Designing a nanobody against a DUF1934 protein

The target is a DUF1934 domain-containing protein from Sporolactobacillaceae: MNNVNRSYTDKQAADFQQPVMIHLISKVMRPDGPTEEMELYTDGVLYKKGAVFYLRYREEVKDIGPVDHTIKIQDGEGMILRKGPVAMRQPLKAGASTEGTYETPLGMMRTLTETDRCHVRWHEEQGCGHIDLGYHLYLQGQDVGWFHLNFQLKKAH

The starting nanobody is: DVQLVESGGGLVNPGGSLRLSCAASGRPLSRADNGWFRQAPGKEREFVVAISPGGSTRDAVSLEGRFTISRDNAKNTVYLQINSLRPEDTAVYYCASAFLTTTKDTATDGVRIYWGQGTLVTVSS

Predicted structure:
């Protein structure tokens, strides 16, 4: 029961579009491998429409090329969307399993996620916030691993 | 690390047949989606055919079923059978494999794609 008024986005706040600097820390724990950590520093845009946030950014993925990302997220629910040489549409719902799709040049694969974290915070006065996604991913029944994506967002000028 | 090596390309007469091979090292192809692409001179690379880990196959409709993929798990090799060859089939043919989380060098969850260096198929006119 934390007080959300100072550290949490007001649901009544106006819609906006805000260029942001993004620091993504991605942690992956694979079933039979060591935990891996990767970082991405990039620019993007944070949109707010009602209670829903959209984070859009581009990632240059090694040996694949540019992928356009959209993270749609609200309290406890979200969607990972990717477009490019690979594509993804993955619903997320905290405490639940949801099905999605993953497209490659080789075809469409079904995904399943078991989501334990799906959280967004934006502090308008400080011009900063974060998105925190935690999920276990399966691709066509094969255990991929646990993913923790932490997006640190700062207002860009 | 995965390496894919195509072989079996060459010069063929129209109406003929050819079988291409894609031998993999590093990881079993039985756990990947595998496929063939081609690139004709001056054109973008296009999808030809693919096979899933479970053995289901998919092909490009425009190729009229003339291209068949198969996999030999014991040899860790994927094949492309090309029938009724036409001059427009002239291209460099590439093998590709999409592995689920078997590599540590990507921040993208779920899939890494490996490509071979290609093998040239020339259909004489």
């Amino acid at each position: 029961m934390n007080n959300v008024n100072r550290s949490y986005t007001d649901k009544q706040a106006a819609d906006f579009q805000q260029p942001v600097m993004i620091h993504l820390i991605s942690k992956v724990m694979r079933p039979d491998g060591p935990t891996e950590e990767m970082e991405l520093y990039t620019d993007g845009v944070l949109y707010k429409k009602g209670a829903v946030f959209y984070l859009r950014y581009r990632e240059e993925v090694k040996d694949i090329g540019p992928v356009d990302h959209t993270i749609k997220i609200q309290d406890g629910e979200g969607m990972i969307l990717r477009k490019g040489p690979v594509a993804m549409r993955q619903p997320l719902k905290a405490g639940a399993s949801t099905e999605g799709t993953y497209e490659t040049p080789l075809g469409m694969m079904r995904t399943l996620t078991e989501t334990d974290r799906c959280h967004v915070r934006w502090h308008e006065e400080q011009g900063c916030g974060h998105i925190d996604l935690g999920y276990h991913l399966y691709l066509q029944g094969q255990d991929v691993g646990w993913f923790h994506l932490n997006f640190q967002l700062k207002k860009a000028h | 690390d995965v390496q894919l090596v195509e072989s079996g390309g060459g010069l063929v007469n129209p109406g003929g047949s050819l079988r291409l091979s894609c031998a993999a090292s590093g990881r079993p192809l039985s756990r990947a989606d595998n496929g063939w692409f081609r690139q004709a001179p001056g054109k973008e690379r296009e999808f030809v055919v693919a096979i899933s880990p479970g053995g289901s196959t998919r092909d490009a409709v425009s190729l009229e079923g003339r291209f068949t993929i198969s996999r030999d798990n014991a040899k860790n090799t994927v094949y492309l059978q090309i029938n009724s060859l036409r001059p427009e089939d002239t291209a460099v043919y590439y093998c590709a494999s999409a592995f689920l989380t078997t590599t540590k060098d990507t921040a993208t969850d779920g899939v890494r794609i490996y490509w071979g260096q290609g093998t040239l198929v020339t259909v004489s006119s």

The site is a largely hydrophobic stretch of the target's strands, including Met38, Tyr102, Met109, Leu137 and Phe147, with charged Glu59 and Arg82 among them. Nearby loops supply Asp63, Pro105 and Leu106. The nanobody engages it mainly through CDR3. Numbering is sequential along each chain and follows no antibody scheme. All structures are predicted, and every effect on binding is computed from them rather than measured.

What does D33Y in CDR1 do? Predicted binding is essentially unchanged. The binder's Asp33 rests against target Met109. Tyrosine keeps that contact, reaches target Leu106 and hydrogen-bonds to Gln140, but binder Thr101 loses its backbone hydrogen bond to target Arg30. Gains and losses may cancel, and the starting sequence remains the working design.

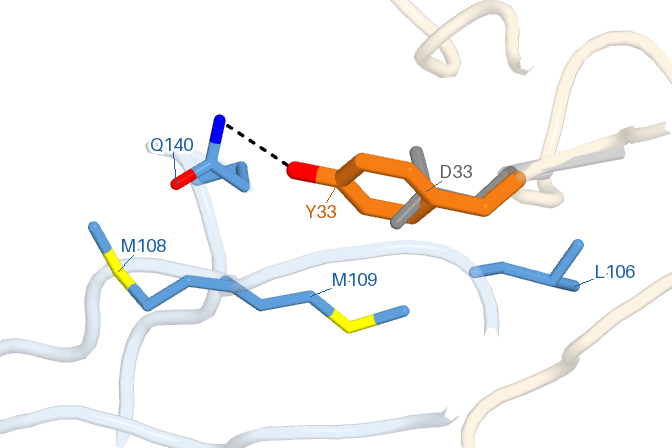
D33Y beside target Leu106, Met109 and Gln140, with the old side chain gray, the new one orange and target residues blue. Dashes in these pictures mark polar contacts in a single prediction; only those that persist from model to model count as bonds in the text.

How does K104T in CDR3 fare? It is predicted to be harmless, but no improvement. The binder's Lys104 only grazes target Glu36, whereas threonine lies against both Glu36 and Met38. The closer fit brings no evident benefit, and the mutation is not kept.

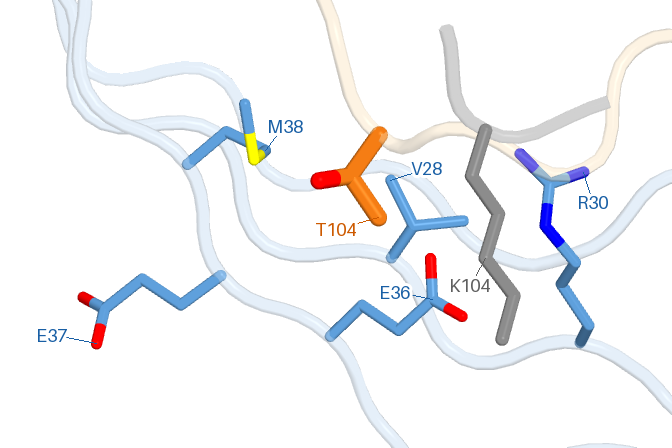
K104T near target Glu36 and Met38, with the old binder overlaid on the new pose.

What about an aromatic ring there, with K104Y? Again, predicted binding stays about level. Tyrosine trades lysine's faint contact with target Glu36 for one with Met38. Elsewhere CDR3 gains contacts with target Arg82 and Ile64 but loses the hydrogen bond to Arg30. Position 104 seems tolerant of quite different side chains, and lysine stays.

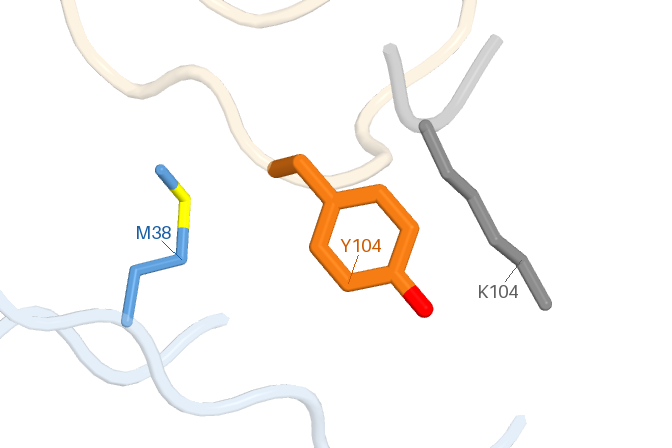
K104Y near target Met38, with the old binder overlaid on the new pose.

What happens with the pair K104Y/R112N? This variant is predicted to destabilize the complex severely and is dropped. In the working design, binder Arg112 lies against target Asp63 and forms a salt bridge with it, which a short, neutral asparagine cannot do. The variant cannot be placed reliably on the target, so its contacts are unknown. Since K104Y alone is tolerated, losing the arginine is the likely cause, although R112N is not tested by itself.

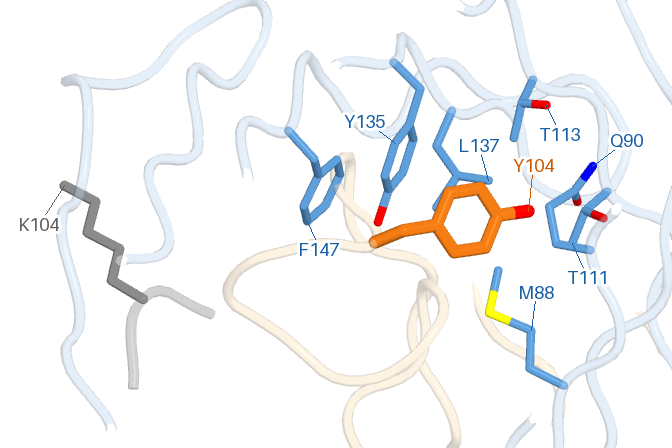
K104Y in the double variant, overlaid on the earlier design's pose, with target Met88, Tyr135, Leu137 and Phe147.

How does CDR1 respond to N34Y? The predicted effect is negative. The binder's Asn34 brushes target Leu106, while tyrosine finds no lasting partner on the target. CDR3 gains contacts with target Leu106 and Glu59, so the contacts do not readily explain the decline. The large ring may disturb the nanobody's own packing, and Asn34 is retained.

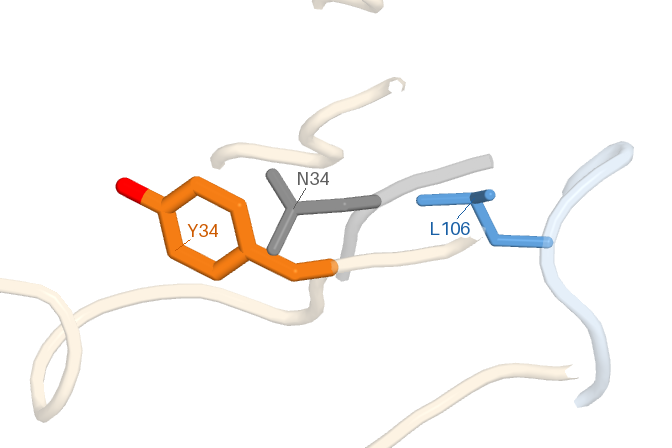
N34Y shown with target Leu106.

What follows from I113G in CDR3? Predicted binding is reduced. The binder's Ile113 sits against target Pro105, and with glycine there the model settles on no dependable arrangement. Glycine removes a hydrophobic side chain and loosens the backbone, either of which could unsettle the loop. The variant is set aside.

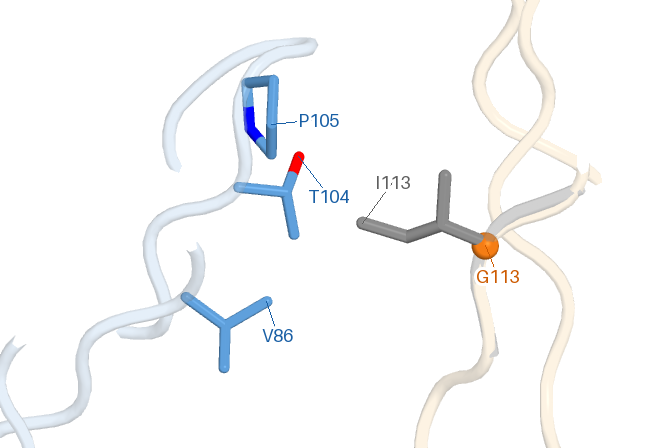
I113G overlaid on the earlier design's pose, near target Val86, Thr104 and Pro105.

Does L100T in CDR3 make a difference? The predicted effect is neutral. Leucine and threonine both contact target Leu139, suggesting that a smaller, partly polar side chain offers enough nonpolar surface here. The working design keeps Leu100.

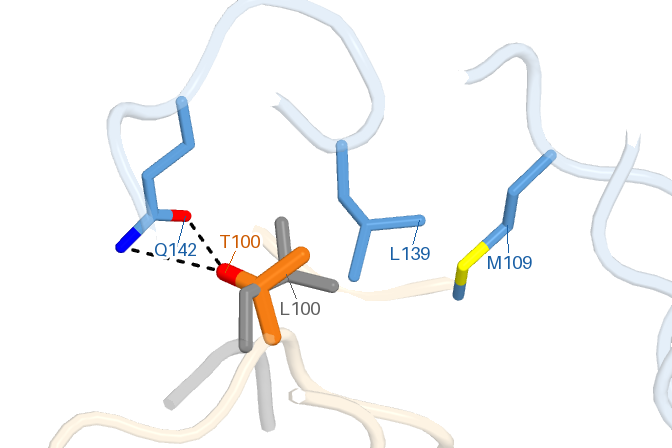
L100T among target Met109, Leu139 and Gln142.

What does I113V do? It is predicted to boost binding, and this variant becomes the working design. Valine only skims target Val86, Thr104 and Pro105, where isoleucine presses against Pro105. Elsewhere, binder Thr106 gains a hydrogen bond to target Glu59 and a contact with Val61, and binder Asp109 hydrogen-bonds to target Tyr102, while the bond to target Arg30 is lost. Given the glycine result, a plausible reading is that a compact branched side chain still supports CDR3 while letting it settle differently.

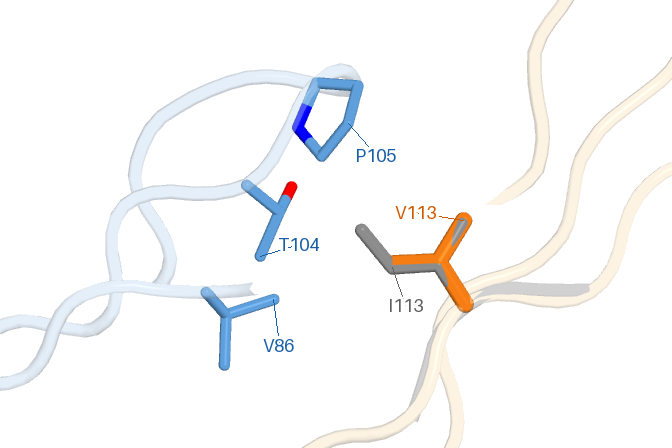
I113V near target Val86, Thr104 and Pro105, with the old binder overlaid on the new pose.

How does T103S in CDR3 affect this design? Predicted binding is about the same. The binder's Thr103 touches target Val28 and hydrogen-bonds to Glu36. Serine, which keeps the hydroxyl but lacks the methyl group, preserves that bond and leans on Glu36 instead of Val28. The working design is left as it is.

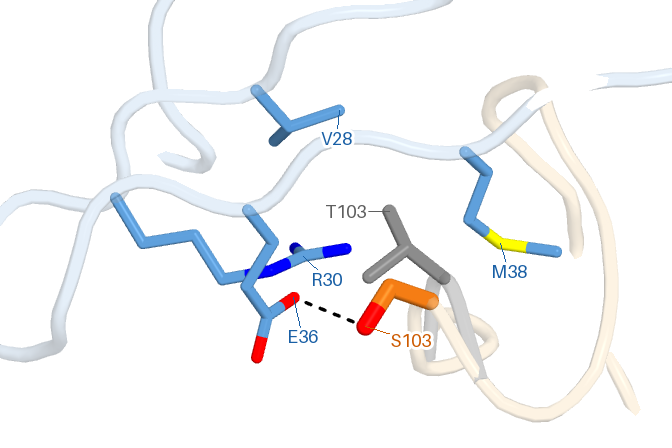
T103S with target Val28, Arg30, Glu36 and Met38.

What comes of G110P in CDR3? It is predicted to diminish binding and is not kept. The backbone of binder Gly110 hydrogen-bonds to target Tyr102. Proline touches target Tyr102 and Leu137 but loses that bond, and neighbouring binder Asp109 loses its salt bridge and backbone hydrogen bond to target Arg82. Proline's rigid ring and missing amide hydrogen may be responsible, and new backbone bonds elsewhere in CDR3 apparently do not compensate.

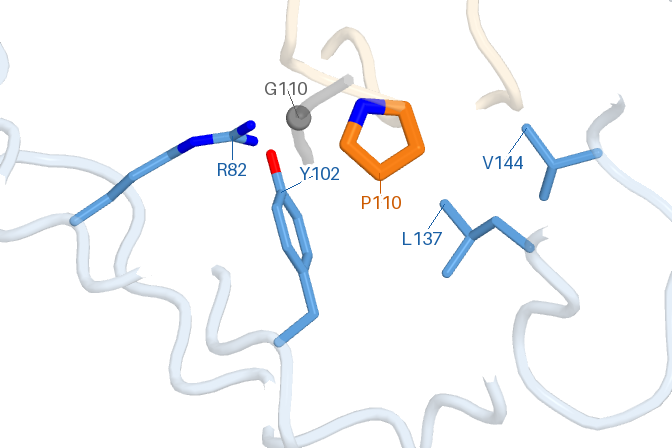
G110P with target Arg82, Tyr102, Leu137 and Val144.

And G110H at the same position? This mutation is predicted to stabilize the complex and joins the working design. Histidine also gives up the backbone bond to target Tyr102, but it hydrogen-bonds to target Glu59 and nestles against Val61, Ile64 and Val67. A ring with polar nitrogens seems well suited to an acid bordered by aliphatic residues, and it restricts the backbone less than proline.

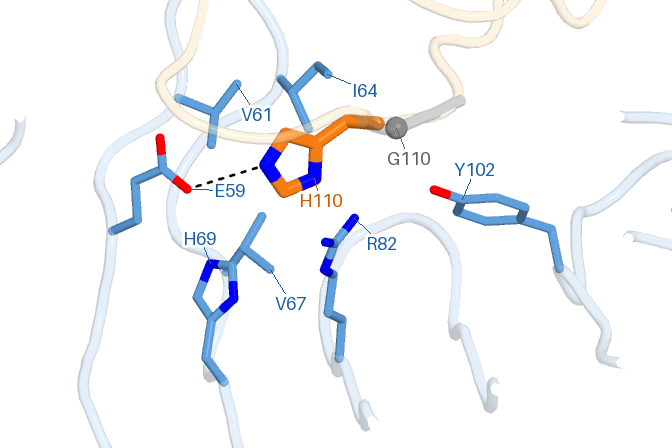
G110H with target Glu59, Val61, Ile64, Val67 and Tyr102.

What does the CDR3 pair T102I/D109P do? Predicted binding is improved, and both mutations are carried forward. The binder's Thr102 hardly reaches target Arg30, whereas isoleucine lies against Arg30 and Phe147. At binder position 109, proline gives up aspartate's salt bridge to target Arg82 and side-chain hydrogen bond to Tyr102. It keeps the backbone bonds to both and the contact with target Phe147, and adds Leu137. Binder His110 also comes to rest on target Arg82. Both mutations bring nonpolar surface to a hydrophobic patch, but this variant cannot separate their contributions.

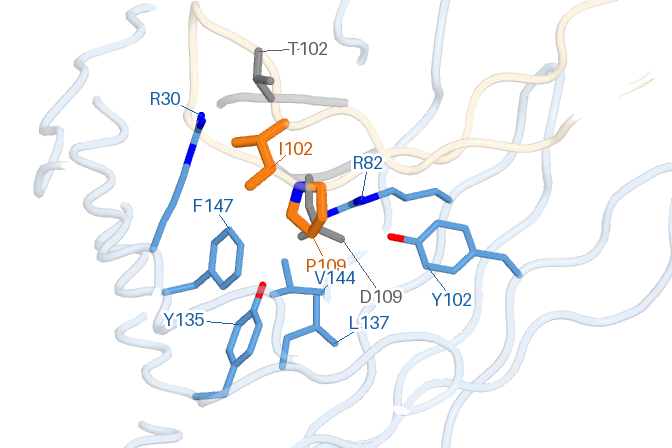
T102I/D109P with target Arg30, Arg82, Tyr102, Leu137 and Phe147.

How does T103S fare in this background? Here it is predicted to be helpful, and it enters the working design. The binder's Thr103 now has only glancing contacts with target Glu59 and Val61, and serine just grazes Glu59. The gains lie nearby, where binder Thr106 closes on target Glu59 and binder Ala107 on target Ser26. The same mutation was neutral in different surroundings, so removing the methyl group may help only in the loop's present arrangement.

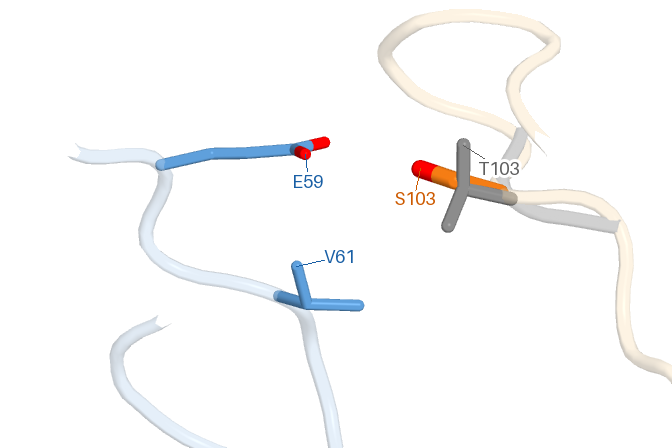
T103S with target Glu59 and Val61.

What is the effect of A50F in CDR2? It is predicted to be very harmful and is discarded. Phenylalanine, like alanine, makes only marginal contact with target Leu106. Meanwhile binder Arg31 parts from target Gln142, and binder Pro53 from target Gln140. The bulky ring may displace CDR1 and CDR2 while offering nothing in return.

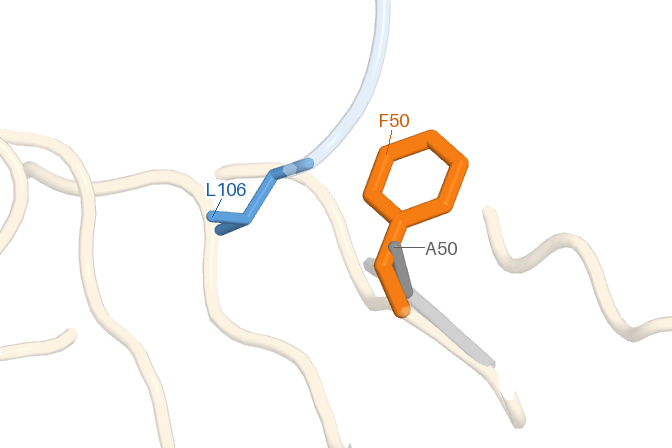
A50F shown with target Leu106.

What happens when P109D restores the original aspartate? The reversal is predicted to diminish binding, so proline stays. Aspartate regains the salt bridge to target Arg82 and the side-chain hydrogen bond to Tyr102, but it loses target Phe147, and binder His110 no longer rests on Arg82. This variant isolates position 109 and suggests that proline's nonpolar fit, or its rigidity, is worth more than those polar bonds.

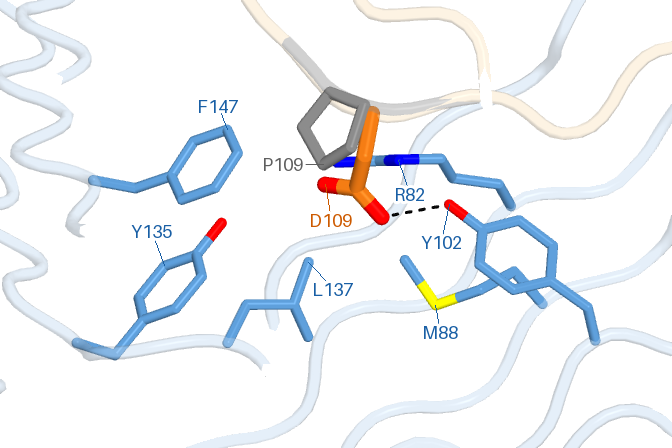
P109D with target Arg82, Tyr102, Leu137 and Phe147.

The best design carries T102I/T103S/D109P/G110H/I113V. Its predicted binding is greatly improved over the start, and its interface is modelled with confidence. Its sequence is: DVQLVESGGGLVNPGGSLRLSCAASGRPLSRADNGWFRQAPGKEREFVVAISPGGSTRDAVSLEGRFTISRDNAKNTVYLQINSLRPEDTAVYYCASAFLTISKDTATPHVRVYWGQGTLVTVSS

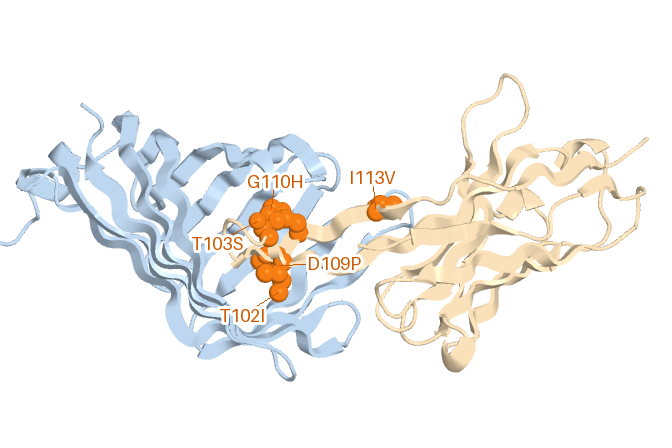
The final complex, with the target pale blue, the binder pale orange and the mutated side chains as orange spheres.

Against this target, the predictions favor a CDR3 that lays nonpolar side chains across the strands while keeping a few polar anchors. Proline suits binder position 109, covering target Leu137 and Phe147 while its backbone bonds to Arg82 and Tyr102. Binder Leu100, Ile102 and Val111 extend that nonpolar surface, though threonine is tolerated at 100 and the other two are not tested singly. Histidine at 110 serves both target Glu59 and its aliphatic neighbours, and arginine at 112 pairs with target Asp63. Valine is favored at 113, as is serine at 103 once the other mutations are present. Outside CDR3, binder Phe37 and Arg58 hold the target's Pro105 and Leu106 loop, while binder Arg31, Asp33 and Pro53 meet target Gln140 and Gln142.

The predictions disfavor large aromatic residues at binder positions 34 and 50, proline at 110, glycine at 113, a return to aspartate at 109 and, probably, loss of the positive charge at 112. Extra contacts alone, as at 33 and 104, do not ensure better predicted binding.